Side-chain substitutions in a nanobody modelled against holo-[acyl-carrier-protein] synthase

The starting design was a nanobody of 119 residues, modelled with its CDR3 and framework lying against a helical surface of holo-[acyl-carrier-protein] synthase from Actinomycetota.

Target sequence: MDHAGNIAGIGVDIVSVERIRVAAERSKAFLTRNFSDAELTYCLSQKEKYQHLAARFAAKEAVAKALGAGMKPTQVEVVHGPGGAPLARLSGTLQREHPDKRLFLSLSHDGEYAVAFCVAA

Starting nanobody: EVQLVESGGGLVQPGGSLRLSCAASGRTFDIRTTGWFRQAPGQEREFVALIRLRGSKNDYSDSAKGRFTISRDNAKNTVYLQMNSLKPEDTGVYFCAAYDPDDWFELYWGQGTQVTVSS

The predicted pose of the binder on its target:
Amino acid sequence: MDHAGNIAGIGVDIVSVERIRVAAERSKAFLTRNFSDAELTYCLSQKEKYQHLAARFAAKEAVAKALGAGMKPTQVEVVHGPGGAPLARLSGTLQREHPDKRLFLSLSHDGEYAVAFCVAA
Amino acid sequence: EVQLVESGGGLVQPGGSLRLSCAASGRTFDIRTTGWFRQAPGQEREFVALIRLRGSKNDYSDSAKGRFTISRDNAKNTVYLQMNSLKPEDTGVYFCAAYDPDDWFELYWGQGTQVTVSS
């Protein structure tokens, strides 16, 4: 039995790791505007911190595209799910406007780029 | 200067319990979002648990979920990690990490506290 016909939207985004590094090192406001303290605590603890930041930046964009919604980046928080898999947690007006949406997230990176794919159902 | 200090580590038998503490000292630094991490010899540091300054949900690694509980006492400016049903694979040095609001690009880390689970 296949329920793929219940997809409400999809989104994909690709982000340069180097551009994230430059933005993060240039401006403290870039980090606080785009990431929650929890995301920063996790990402900055990692050896490849800028790849993890880039993946989360891409995830926020992918979620916005999948929902067809404008958003503040901190209204989407990437958290650890079962098995360590990434999940998107919504807050604020974004959460209130999409209370019944299920979000499925996949992240990948290769040193130069990070990509995020989101399915909203 | 802000200092994070972990305490509460020790030697414990499998199935036992420990409560770790992470306290901050310094001028105006309040512990905010705080993560616990652990490192076994020869291994990379791994995420264990995270507590936010605000909000109801804490994050746990798969190995911690159901056995460990992270909590905070704002009056004491202290974060705790209650570890129950300890296993030999929980052995390692446990570190807490938090932001200093005045030093945005670095996490503050404690020196770590050793946890050894062994019969």

Residues are numbered sequentially along each chain, not by an antibody scheme. The binder's CDR3 residues Tyr99, Trp104, Phe105 and Leu107 covered helical target residues including Lys28, Leu31, Leu40, Thr41 and Leu44. In CDR1, Arg32 formed a salt bridge with target Asp37. Framework Phe37 and Trp109 rested on target Ser45, and framework Phe47 on target Tyr42 and His80. CDR2 faced the target's charged Glu77 and Arg89.

All structures and effects described here were computed by comparing predicted interfaces, and none was measured. Each round altered the best design so far, called the reference.

1. The CDR3 substitution p.Leu107Phe scored far below the starting design. Binder Leu107 had packed against Thr41, Leu44 and Ser45 on a target helix, whereas the variant could not be placed with confidence. The larger, rigid ring may have fitted poorly in this version of the interface.

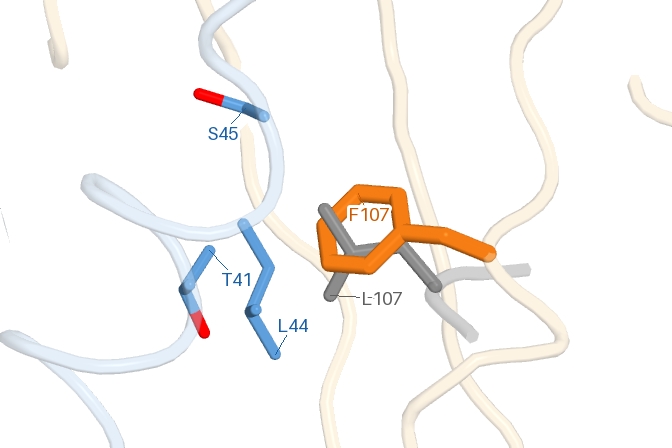
The p.Leu107Phe substitution beside target Thr41, Leu44 and Ser45, with the old side chain gray, the new one orange and target residues blue. Throughout, dashed lines are the polar contacts of just the one model drawn; the text counts only contacts that most of the models share.

2. Combining p.Leu53Arg in CDR2 with p.Leu107Phe had a strongly negative predicted effect. Binder Leu53 had made no lasting contact, and again no reliable binding mode emerged. The added arginine did not offset a substitution already unfavorable alone.

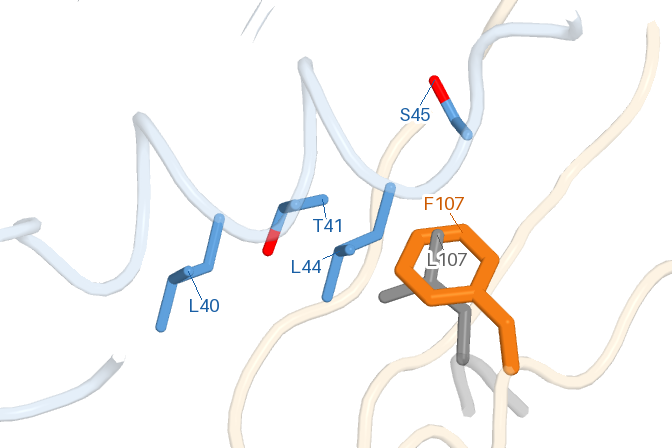
Binder p.Leu107Phe with target Leu40, Thr41, Leu44 and Ser45.

3. The pair p.Lys57Ser and p.Leu107Phe was computed to be highly unfavorable. Lys57 in the binder's CDR2 had stood near target Arg89, so serine removed a potential repulsion between positive charges. The placement was uncertain, however, and any benefit could have been masked by Phe107.

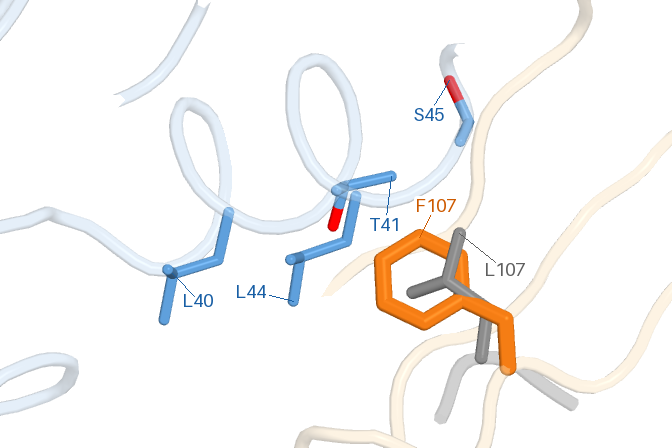
Target Leu40, Thr41, Leu44 and Ser45 around p.Leu107Phe.

4. With p.Gly35Asp in CDR1 and p.Ala97Lys in CDR3, the design scored far below the reference. Both original residues had only grazed target Thr41, and the variant had no dependable pose. Larger, charged side chains may have lacked room or access to water here, although their separate effects were unresolved.

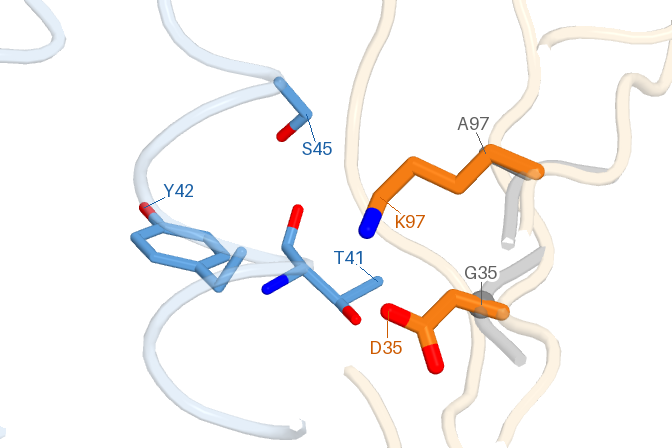
The p.Gly35Asp and p.Ala97Lys variant laid onto the earlier pose, near target Thr41, Tyr42 and Ser45.

5. The predicted effect of p.Thr33Asn with p.Leu107Ile was large and negative. Thr33 in the binder's CDR1 had rested on target Asp37 and Ala38, and Leu107 farther along that helical surface. The variant's position was uncertain. Isoleucine branches closer to the backbone than leucine and asparagine reaches farther than threonine, so either could have disturbed the fit.

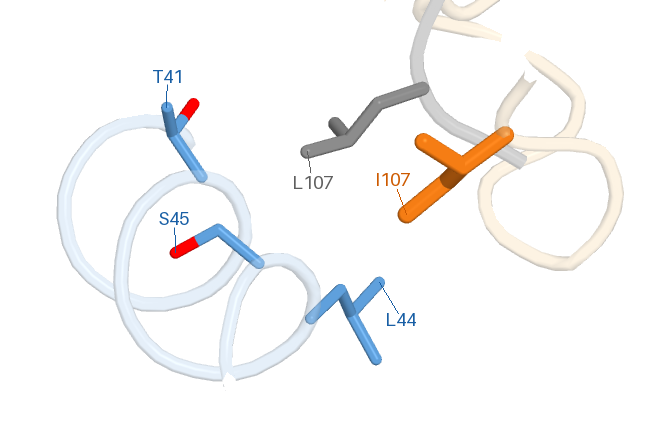
Binder p.Leu107Ile beside target Thr41, Leu44 and Ser45.

6. The CDR2 pair p.Arg52Ala and p.Lys57Ser scored above the reference and was carried forward. Binder Arg52 had formed a salt bridge with target Glu77 but, like Lys57, lay close to target Arg89. Ala52 made no persistent contact, while Ser57 hydrogen-bonded to that arginine. Binder Asp59 lost its salt bridge to target Arg89 and gained packing on target Val79. Relief of repulsion plausibly outweighed the lost ion pairs, though neither substitution could be credited alone.

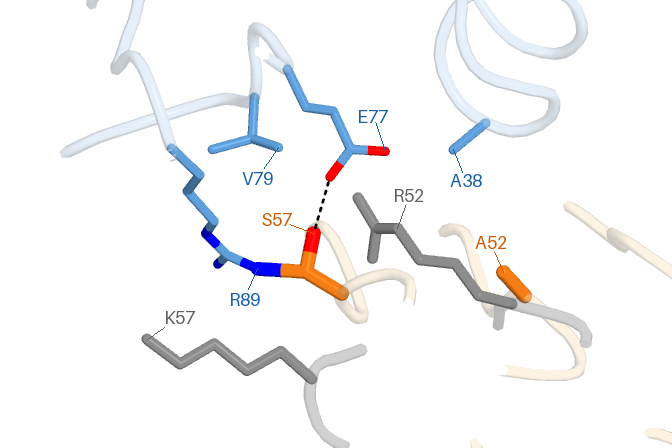
The p.Arg52Ala and p.Lys57Ser substitutions with target Ala38, Glu77, Val79 and Arg89.

7. On its own, p.Leu53Arg was computed to be roughly neutral and was not retained. Where binder Leu53 had no regular partner, the arginine formed a salt bridge with target Asp37. Such a pair can yield little because both charges must give up contact with water.

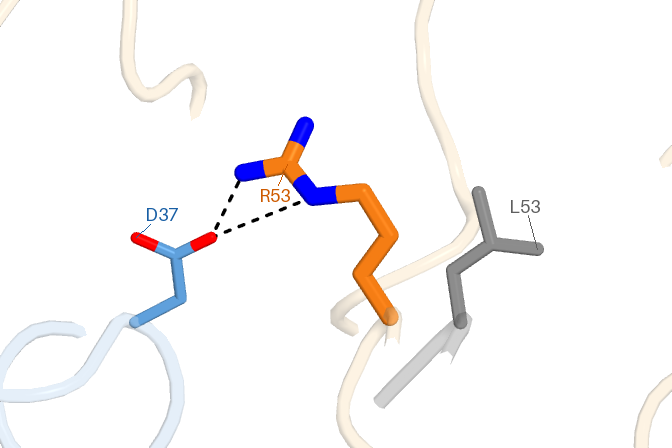
Binder p.Leu53Arg and target Asp37.

8. Introducing p.Asp59Arg with p.Leu107Ile was computed to be very unfavorable. Asp59 in the binder's CDR2 had packed on the target strand at Val79 and His80, hydrogen-bonding to both the backbone and side chain of the histidine. The variant gave no trustworthy pose. Arginine could not accept those bonds and would bring positive charge toward target Arg89, but Ile107 may also have contributed.

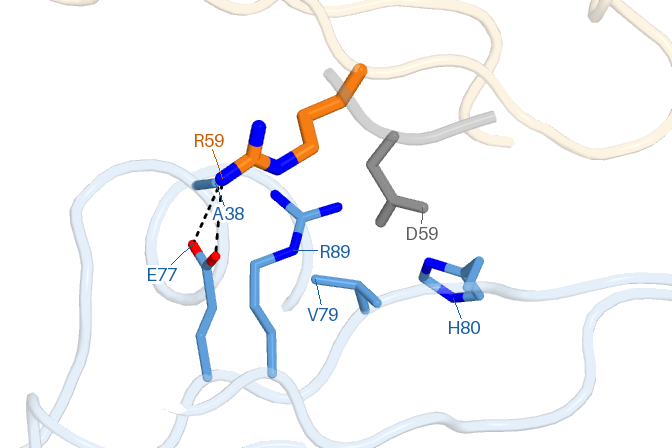
Binder p.Asp59Arg among target Ala38, Glu77, Val79, His80 and Arg89.

9. The CDR1 substitutions p.Arg32Leu and p.Gly35Ser scored far below the reference. Binder Leu32 lost the arginine's salt bridge to target Asp37, while Ser35, like the glycine, only brushed target Thr41. The nanobody shifted, gaining some contacts but losing the packing of its Thr33 on target Ala38 and Thr41 and its Phe47 on target Tyr42. Either the missing charge or the added bulk at position 35 could have been responsible.

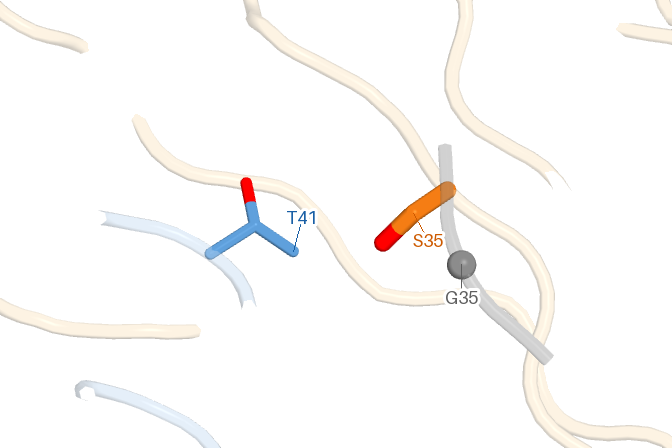
Binder p.Gly35Ser next to target Thr41.

10. For p.Asp59Tyr with p.Leu107Tyr, the predicted effect was strongly negative. Bulky rings replaced the binder aspartate bonded to target His80 and the leucine lying on the target helix, and no convincing pose remained. Crowding at either site was a possible cause.

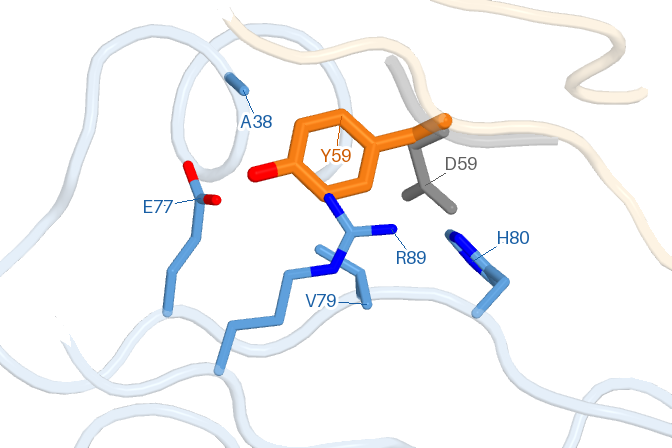
The variant carrying p.Asp59Tyr laid onto the earlier pose, with target Ala38, Glu77, Val79, His80 and Arg89.

11. The CDR3 pair p.Pro101Ile and p.Trp104Asn was computed to be favorable and became the reference. Binder Pro101 had lacked a stable contact, whereas Ile101 lightly met target Lys28 and Thr32. Asn104 only skimmed target Lys28, on which the tryptophan had packed. Elsewhere, binder Tyr99 gained a hydrogen bond to target Asp37, and binder Thr33 lost its packing. The slight direct contacts hardly explained the gain, which may have come from the loop settling differently.

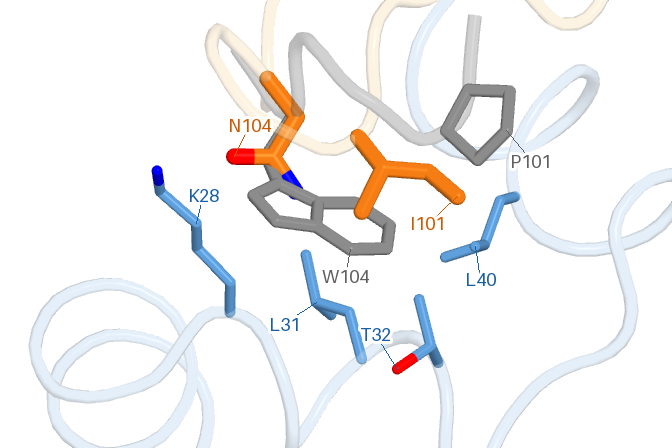
The p.Trp104Asn and p.Pro101Ile substitutions beside target Lys28, Leu31, Thr32 and Leu40.

12. A single substitution, p.Thr33Ser, had a positive predicted effect and was kept. Binder Thr33 no longer held any steady contact, but serine packed on target Asp37 and hydrogen-bonded to target Thr41. Binder Arg32 also gained packing on that aspartate, although hydrogen bonds to target Glu77 and Lys28 disappeared elsewhere. Dropping the methyl group probably let the hydroxyl approach the helix more closely.

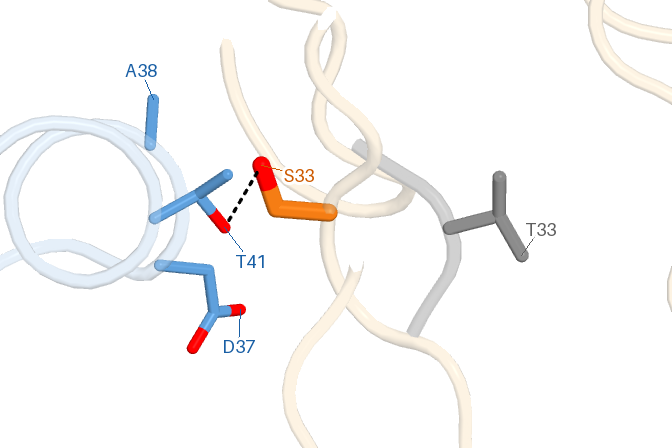
Binder p.Thr33Ser with target Asp37, Ala38 and Thr41, the old binder laid onto the new pose.

13. Together, p.Asp59Ile and p.Tyr99Ile scored far below the reference. Binder Ile59 still packed on target Val79 and His80 but lacked the aspartate's hydrogen bonds, and those from binder Asn58 and Lys65 to target Arg89 and His80 also vanished. Binder Tyr99 had hydrogen-bonded to target Asp37 and spanned Leu40, Thr41 and Leu44, while Ile99 reached only Leu40. Nonpolar packing apparently could not replace these interactions.

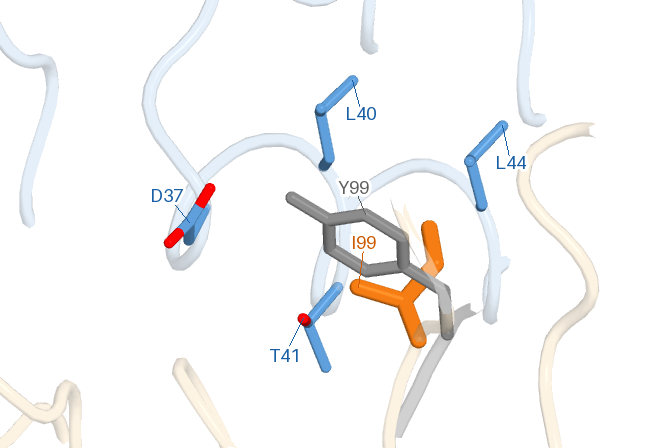
Binder p.Tyr99Ile with target Asp37, Leu40, Thr41 and Leu44.

14. The combination of p.Tyr99His and p.Leu107Phe was computed to be unfavorable. The shorter binder His99 hydrogen-bonded to target Thr41 instead of Asp37 and no longer reached target Leu44. Binder Phe107 was accommodated this time, adding target Thr41 to the leucine's contacts with Leu44 and Ser45. Either substitution might have carried the cost.

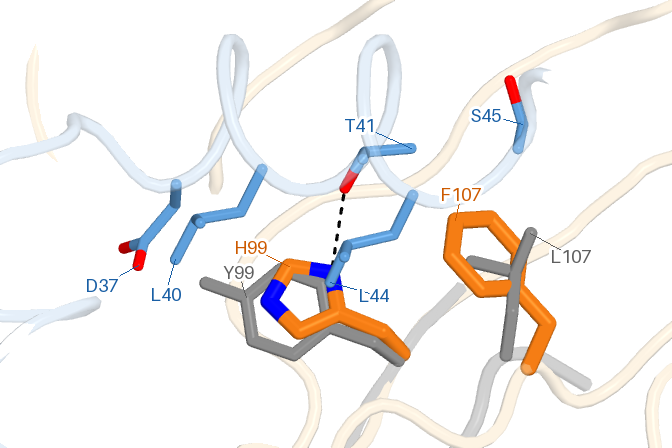
The p.Tyr99His and p.Leu107Phe substitutions against target Asp37, Leu40, Thr41, Leu44 and Ser45.

15. Pairing p.Ile31Arg in CDR1 with p.Leu107Phe gave a negative predicted effect. Neither residue at binder position 31 engaged the target consistently. Phe107 again reached target Thr41, to which the backbone of binder Ser33 gained a hydrogen bond. These contacts did not account for the decline, though earlier rounds made the phenylalanine the likelier cause.

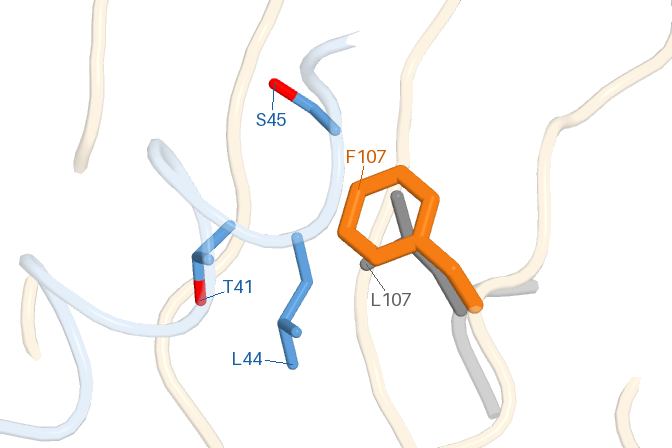
Binder p.Leu107Phe facing target Thr41, Leu44 and Ser45.

16. With p.Arg32Tyr and p.Leu107Phe, the design scored far below the reference. Binder Arg32 had packed on target Asp37, but tyrosine found no lasting partner, and binder Ser33 and Tyr99 lost their packing and hydrogen bond, respectively, with that aspartate. Phe107 lay on the helix as before, and binder Ala52 gained packing on target Asp37 and Ala38. The drop, larger than in round 15, suggested that the arginine helped organize this site.

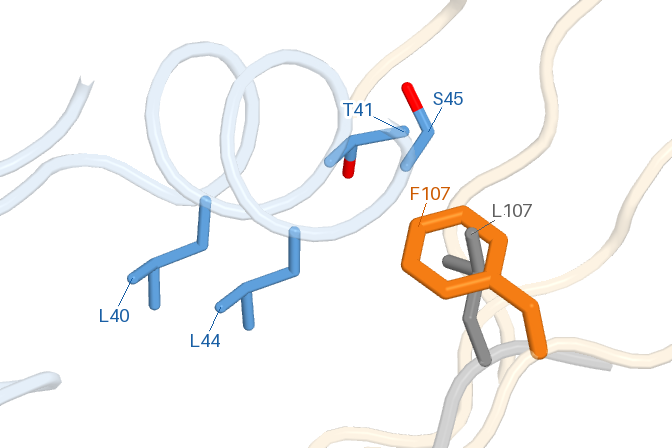
The p.Leu107Phe substitution near target Leu40, Thr41, Leu44 and Ser45.

The best design was that of round 12, carrying p.Thr33Ser, p.Arg52Ala, p.Lys57Ser, p.Pro101Ile and p.Trp104Asn. It scored far above the start, with a confidently predicted interface.

Final nanobody: EVQLVESGGGLVQPGGSLRLSCAASGRTFDIRSTGWFRQAPGQEREFVALIALRGSSNDYSDSAKGRFTISRDNAKNTVYLQMNSLKPEDTGVYFCAAYDIDDNFELYWGQGTQVTVSS

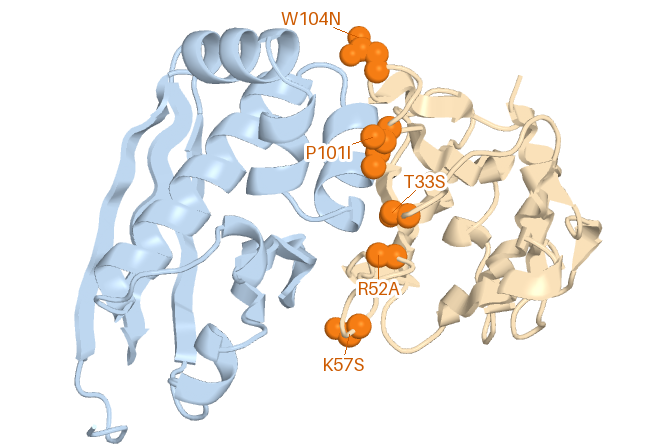
The final complex, with the target pale blue, the binder pale orange and side chains differing from the start as orange spheres.

On the target's helical surface, the predictions favor polar partners for Asp37 and Thr41: arginine at binder position 32, a small serine at 33 and tyrosine at 99. Nonpolar cover came from binder Ile101, Phe105 and Leu107, supported by framework Phe37, Phe47 and Trp109, although only position 107 of these was varied alone. On the strand side, they favor a short hydrogen-bond acceptor, binder Asp59, against target His80, and small uncharged residues at binder positions 52 and 57 near target Arg89.

The predictions argue against positive charge near target Arg89 and against replacing binder Leu107, particularly with phenylalanine. Enlarging binder Gly35 or Ala97 and replacing Arg32, Asp59 or Tyr99 also fared poorly, though always in combinations. An extra salt bridge or wider packing did not in itself improve predicted binding.